# Substitutions in a minibinder against bacterial 3-dehydroquinate dehydratase

A tyrosine near the start of a helix is the most distinctive residue at this site on bacterial 3-dehydroquinate dehydratase, an enzyme of the shikimate pathway. Beside it runs a second helix, rich in alanine and glutamate. The starting design was a 69-residue minibinder that laid two helices across this surface. All structures and effects on binding described here were computational predictions, and none was measured.

Target sequence: MGYWKGNRVRILLLNGANLNLLGLREPEVYGGTTLAELEEALRAAAQAEGVDLDCFQSNVEGKLVDALQRAAGVKPPEPDLPPGGECAACIFNPGGYTHTSVVLRDAIGGLKLPVYEVHISNVLAREDFRHRSMIGPVAAGSFIGLGMYGYLSALRAAIDRDVRGTGFPPGADR

Starting binder sequence: HHHFTEAEREALREFDAQMFRAFLSLLDGVEVRLKRKRDDGDDDDDGDIDDRLRAAERAMAIIRRILRQ

Here is the predicted structure of the unmutated complex.
Amino acid sequence: MGYWKGNRVRILLLNGANLNLLGLREPEVYGGTTLAELEEALRAAAQAEGVDLDCFQSNVEGKLVDALQRAAGVKPPEPDLPPGGECAACIFNPGGYTHTSVVLRDAIGGLKLPVYEVHISNVLAREDFRHRSMIGPVAAGSFIGLGMYGYLSALRAAIDRDVRGTGFPPGADR
Amino acid sequence: HHHFTEAEREALREFDAQMFRAFLSLLDGVEVRLKRKRDDGDDDDDGDIDDRLRAAERAMAIIRRILRQ
Repeated sequence: MGYWKGNRVRILLLNGANLNLLGLREPEVYGGTTLAELEEALRAAAQAEGVDLDCFQSNVEGKLVDALQRAAGVKPPEPDLPPGGECAACIFNPGGYTHTSVVLRDAIGGLKLPVYEVHISNVLAREDFRHRSMIGPVAAGSFIGLGMYGYLSALRAAIDRDVRGTGFPPGADR
Repeated sequence: HHHFTEAEREALREFDAQMFRAFLSLLDGVEVRLKRKRDDGDDDDDGDIDDRLRAAERAMAIIRRILRQ
């Protein structure tokens, strides 16, 4: 009768290339928080709001595509992903794929999954090639240069807009 | 390969700590809201509310540990 955990809405936390090095590489630039600590904090924060957080990181572009497809309710061709399912939204730090991946852009643009783009550093203050985001034009929102707070802000936005349907008006056809 | 002075590195560390403290403040608000909901007698959700309260406390504990390091 009182089984609640099987009814929880899911959100995907997706991290692209090199994010497995978070907290290990250049902590004076990117902070000392590891990816595991980030995932633990965000999963607990989501659970406090009654939401399950599926966490996945890959350096492989195709696995990021498959994770997005599954989160959108589309069965990916190779089911080599950790446990997870259909999600109301995705919080995505694509890493360097941000600036190069037409593949990820097309995946996000063709799916009905709201995706919130996150960058820990302010990429607009760095090299010219980092100023262009392939993901930004198809994202539901972008959080740039806010450290870990960018992930939390994206999580709050996704819960308010895509789980509860409150707060700021959602995108029309998203 | 470093382009930051020590003063700039300290400023980045302080910014990161401020963001974690902002994170704690948001979680405290979630906890307050959940306690009010439980106190208002939503009996059908008591187990779920207790699980969510424990999750808020766990998230804050993780962040406090990060801030101490």

The binder's first helix covered that tyrosine, target Tyr149, along with the neighbouring Met148 and Leu152. Its second helix followed the target from Glu37 to Gly50. Each trial made one substitution in the binder and was compared with the best design so far.

## 1. Leu26Val

Leu26Val, in the binder's first helix, was predicted to improve binding. The leucine had rested against target Tyr149 and Leu152, whereas the shorter valine only grazed target Arg156. Elsewhere, binder Phe23 gained contact with Tyr149 but lost target Leu42, and binder Phe20 left target Thr33. Binder Arg58 and Ala59 reached target Ala44 and Ala45, respectively.

Because the valine itself touched so little, the benefit may have come from letting both helices settle differently against the target. Val26 was carried forward.

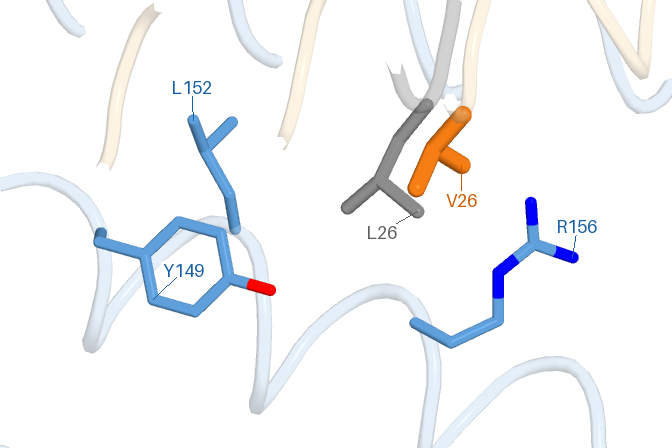
Leu26Val beside target Tyr149, Leu152 and Arg156, with the old side chain in gray, the new one in orange and target residues in blue. In every panel, a dashed line is a polar contact in that particular model; only those that persist from model to model count as bonds in the text.

## 2. Ala55Leu

Ala55Leu, in the second helix, was predicted to weaken binding severely. The alanine had fitted against target Gln47 and Ala48, and with leucine the binder could not be placed reliably. Where two helices approach closely enough for alanine to meet alanine, there is probably little room for a larger, branched side chain. Ala55 was retained.

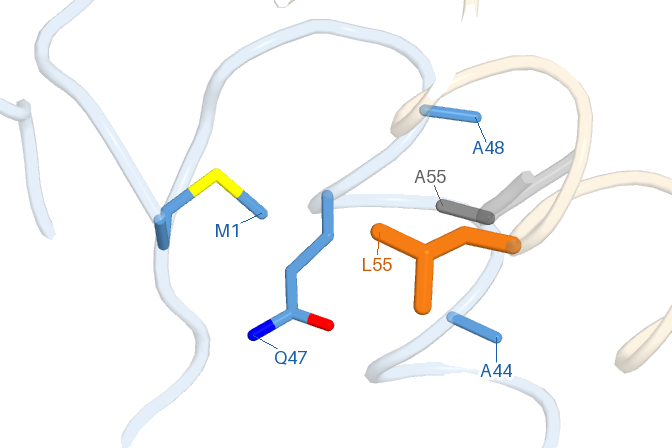
Ala55Leu with target Ala44, Gln47 and Ala48.

## 3. Phe23Asp

With Phe23Asp in the first helix, computed binding went down sharply. The phenylalanine had bridged target Ala45, Tyr149 and Leu152, and the variant yielded no dependable model of the complex. Aspartate is too short to fill the space of an aromatic ring, and its charge is costly to remove from water. Both properties probably counted against it on this nonpolar patch, and Phe23 stayed.

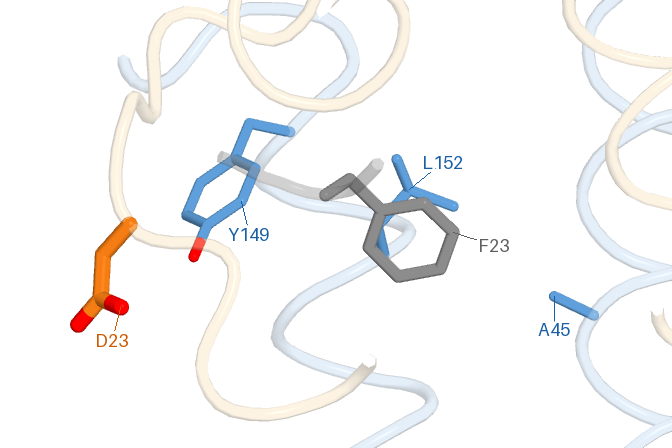
Phe23Asp laid onto the earlier design's pose, with target Ala45, Tyr149 and Leu152.

## 4. Arg58Lys

Arg58Lys, in the second helix, was expected to help binding. The arginine had touched target Ala44 and formed a hydrogen bond with target Gln47. Lysine gave up that bond and lay against Ala44 and target Glu40. In the first helix, binder Val26 reached target Leu152, while Phe23 exchanged target Ala45 for Leu42.

The hydrogen bond was evidently dispensable. The slimmer lysine may have fitted better along the target helix while keeping a positive charge near Glu40, although no salt bridge between them was seen. Lys58 joined Val26 in the best design so far.

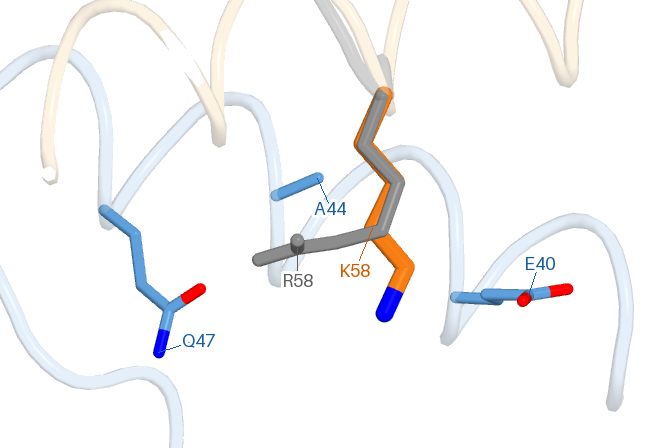
Arg58Lys with target Glu40, Ala44 and Gln47.

## 5. Ala22Leu

Ala22Leu, in the first helix, was inferior by the score. Both side chains touched target Tyr149, so the added bulk brought no new partner. Binder Val26 lost target Leu152, which binder Phe20 now reached. Binder Phe23 shifted from target Leu42 to Ala45, and binder Ile66 left target Thr33. The larger residue may have nudged the helix into a less favourable position, and the substitution was not kept.

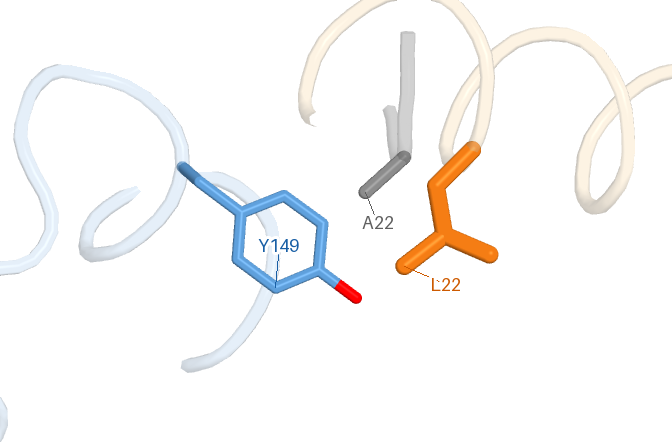
Ala22Leu next to target Tyr149.

## 6. Met19Asp

Met19Asp, also in the first helix, was predicted to impair binding. Aspartate still touched target Tyr149, as methionine had, but contacts were lost between binder Ala55 and target Ala44 and between binder Ile66 and target Thr33. A flexible, nonpolar methionine probably suited the tyrosine ring better than a short carboxylate did. Met19 remained in place.

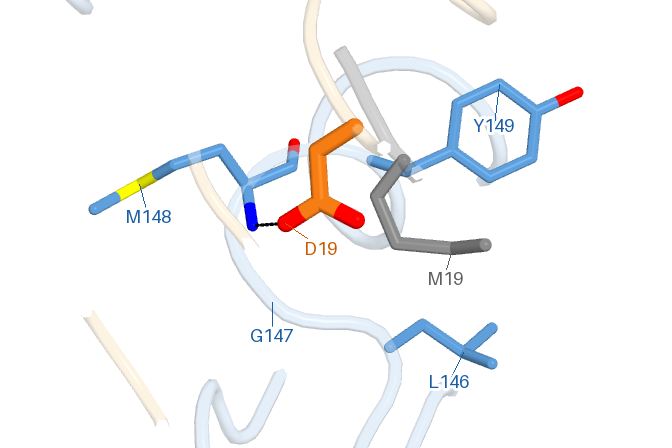
Met19Asp with target Leu146, Gly147, Met148 and Tyr149.

## 7. Leu27Phe

Leu27Phe, in the first helix, was expected to hurt binding badly. Leucine had sat on target Ala45, and with phenylalanine the position of the binder became uncertain. An alanine on the face of a helix offers only a shallow surface, and the larger, rigid ring may have held the two proteins apart. Leu27 was retained.

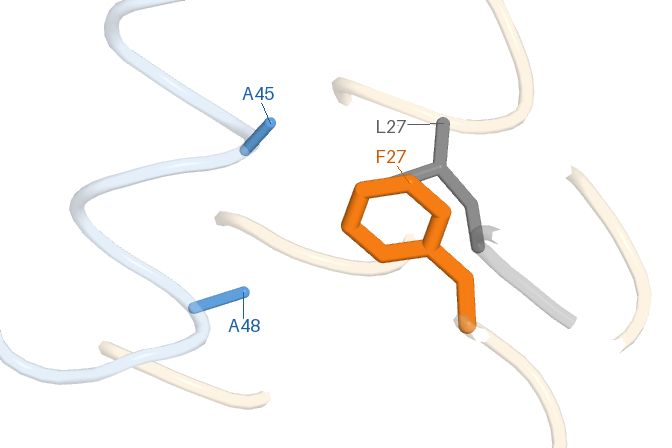
Leu27Phe with target Ala45 and Ala48.

## 8. Ala22Val

Computed binding went down with Ala22Val. Valine kept the alanine's contact with target Tyr149, but binder Val26 lost target Leu152 and binder Phe23 moved from target Leu42 to Ala45. Leucine had produced these same shifts in trial 5, suggesting that extra bulk here disturbed neighbouring packing in this design. Valine is also less inclined than alanine to form a helix. Ala22 was kept.

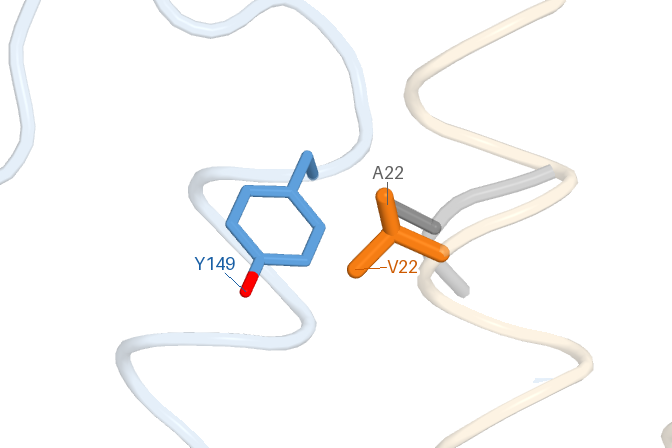
Ala22Val next to target Tyr149.

## 9. Arg52Gln

Arg52Gln, in the second helix, was predicted to weaken binding. The arginine had rested on target Ala48 and Gly50, close to the positive charge of target Arg8. Glutamine preserved the packing and removed that potential repulsion, and binder Arg9 gained contact with target Glu28. These changes looked harmless or useful, so the contacts did not explain the result. Arg52 stayed.

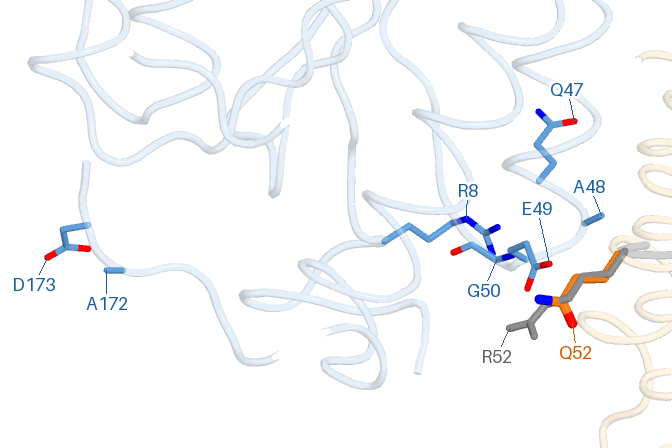
Arg52Gln with target Arg8, Ala48, Glu49 and Gly50.

## 10. Ile62Arg

Ile62Arg, in the second helix, was far inferior by the score. Isoleucine had covered target Glu40 and Ala41, whereas the arginine variant had no credible bound arrangement. Although the nearby glutamates might seem to invite a positive charge, this position probably needed a compact nonpolar group against the alanine and the hydrocarbon part of Glu40. Ile62 was retained.

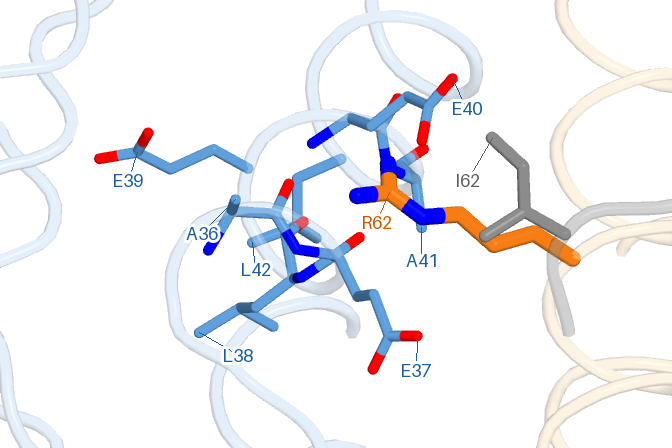
Ile62Arg laid onto the earlier design's pose, with target Glu37, Glu40, Ala41 and Leu42.

## 11. Leu12Lys

Leu12Lys, early in the first helix, was predicted to strengthen binding. The leucine had made no consistent contact with the target. Lysine lay along target Glu28 and Val29 and formed a hydrogen bond with the Val29 backbone. Binder Arg9 gained packing and a salt bridge with Glu28, and binder Met19 reached target Leu146. In the second helix, Ala55 lost target Ala44 and Ile66 lost target Thr33.

Lysine's long stem can pack against a surface while its amino group reaches a backbone carbonyl, which probably helped secure this acidic edge of the site. Lys12 was carried forward with Val26 and Lys58.

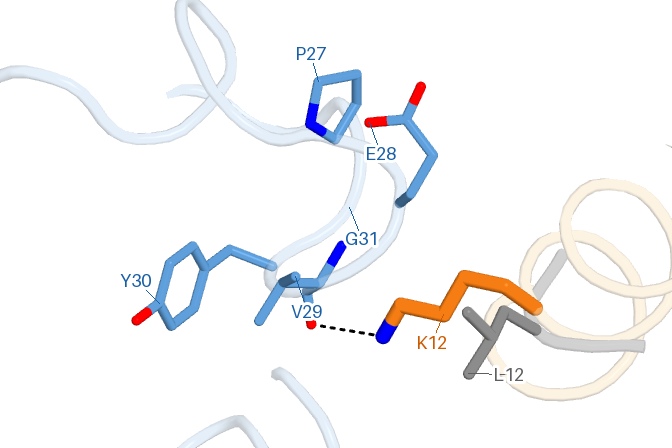
Leu12Lys with target Glu28, Val29, Tyr30 and Gly31.

## 12. Met19Asp

Met19Asp, now made in the design containing Lys12, was predicted to impair binding greatly. Methionine had spanned target Leu146 and Tyr149. Aspartate kept Tyr149, touched target Gly147 and formed a hydrogen bond with the backbone of target Met148, but it lost Leu146. Binder Phe15 also lost Leu146, binder Phe23 lost Tyr149, and binder Phe4 left target Glu28.

The new hydrogen bond apparently could not compensate for the lost nonpolar packing. The penalty may have exceeded that in trial 6 because methionine now covered Leu146 as well. Met19 was kept.

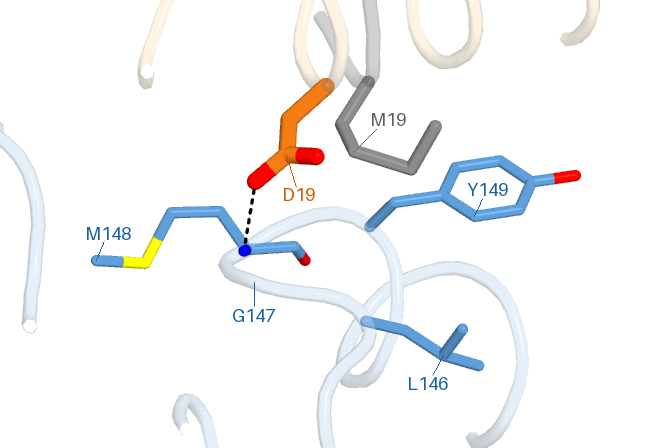
Met19Asp with target Leu146, Gly147, Met148 and Tyr149.

## 13. Asp16Phe

Asp16Phe, in the first helix, was expected to hurt binding. The aspartate had only brushed target Gly31, while phenylalanine pressed against target Tyr30, Gly31 and Gly147. However, binder Lys12 lost both its packing and its hydrogen bond with target Val29, and the salt bridge from binder Arg9 to target Glu28 disappeared. The ring seemed to gain its contacts at the expense of more valuable ones nearby, and Asp16 remained.

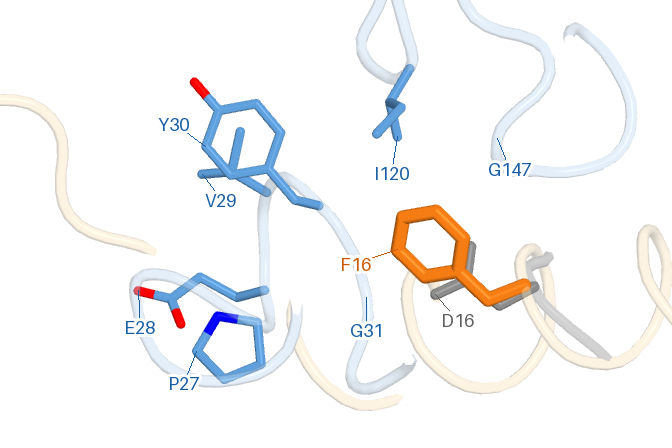
Asp16Phe with target Glu28, Val29, Tyr30, Gly31 and Gly147.

## 14. Lys12Trp

With Lys12Trp, computed binding went down. Tryptophan touched target Gly147 and abandoned the lysine's interactions with target Glu28 and Val29, including the backbone hydrogen bond. Glu28 also lost its salt bridge with binder Arg9 and its contact with binder Phe4. Since lysine was favoured over both leucine and tryptophan, this position appeared to need a flexible side chain with a polar tip more than hydrophobic bulk. Lys12 stayed.

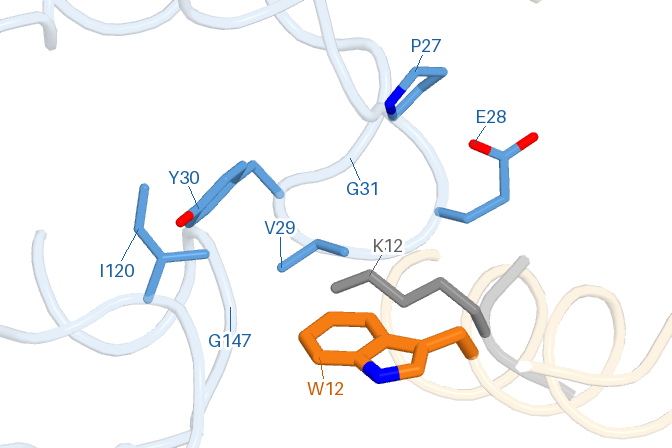
Lys12Trp with target Glu28, Val29, Tyr30 and Gly147.

## 15. Ala59Pro

Ala59Pro, within the second helix, was predicted to weaken binding drastically. Alanine had nestled against target Ala44 and Ala45, and the proline variant could not be positioned with confidence. Proline lacks the amide hydrogen needed for a helical hydrogen bond, so it probably distorted the helix where it ran close to the target. Ala59 was retained.

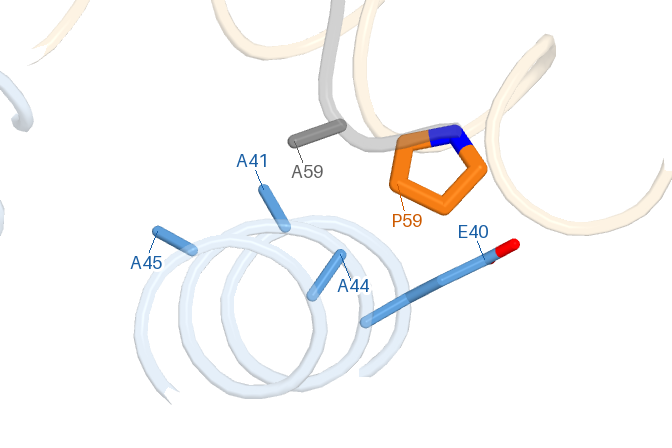
Ala59Pro with target Glu40, Ala41, Ala44 and Ala45.

## 16. Ala22Leu

Ala22Leu, now made alongside Lys12, left computed binding essentially unchanged. Leucine touched target Tyr149 just as alanine did, without the neighbouring shifts seen in trial 5. The interface with Lys12 may have tolerated the extra bulk more readily, but the larger residue still offered no advantage. Ala22 was kept.

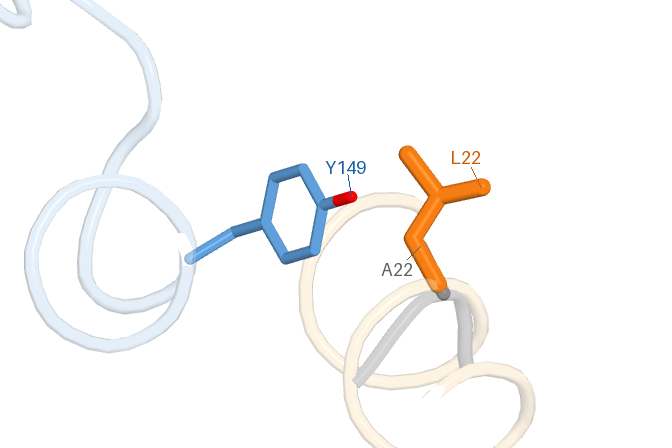
Ala22Leu next to target Tyr149.

## The resulting design

The best design overall came from trial 11 and carried Leu12Lys, Leu26Val and Arg58Lys. It was predicted to bind far better than the starting design, with a confidently modelled interface. In this model, binder Val26 touched target Tyr149, Leu152 and Arg156, more than it had when introduced.

Final binder sequence: HHHFTEAEREAKREFDAQMFRAFLSVLDGVEVRLKRKRDDGDDDDDGDIDDRLRAAEKAMAIIRRILRQ

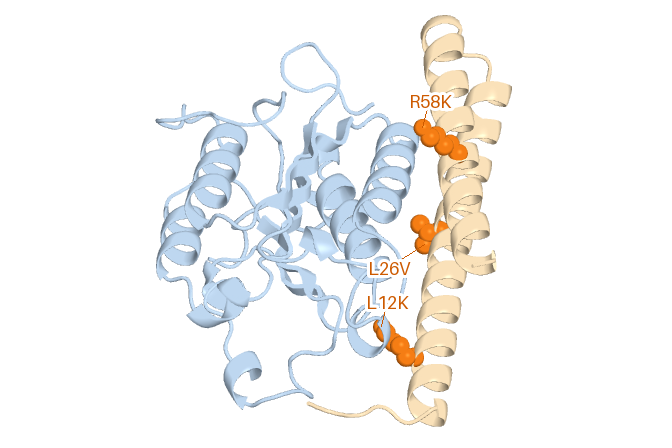
The whole final complex, with the target in pale blue, the binder in pale orange and the side chains that differ from the start as orange spheres.

## What the predictions favoured at this site

The predictions favoured nonpolar coverage of target Leu146, Tyr149 and Leu152, with Phe23 and Met19 prominent on the binder's side. Aspartate was disfavoured at both positions, even when it added a hydrogen bond. Around them, modest size was sufficient: valine was preferred to leucine at binder position 26, and neither valine nor leucine improved on Ala22.

Along the target's alanine-rich helix, the models favoured a close fit, with binder Ala55 and Ala59 at the tight points and aliphatic Leu27 and Ile62 nearby. Added bulk at position 27 or 55, proline at 59 and arginine at 62 each carried a large predicted penalty.

At the edges, long, positively charged side chains were favoured. Binder Lys12 and Arg9 engaged target Glu28 and Val29, an arrangement disrupted by an aromatic ring at binder position 12 or 16. Lysine was preferred to arginine at position 58, and arginine to glutamine at 52. The modelled salt bridges from binder Arg33, Asp48 and Arg65 to target Glu49, Arg8 and Glu40, respectively, were present in both the starting and final designs, but their contribution was not tested.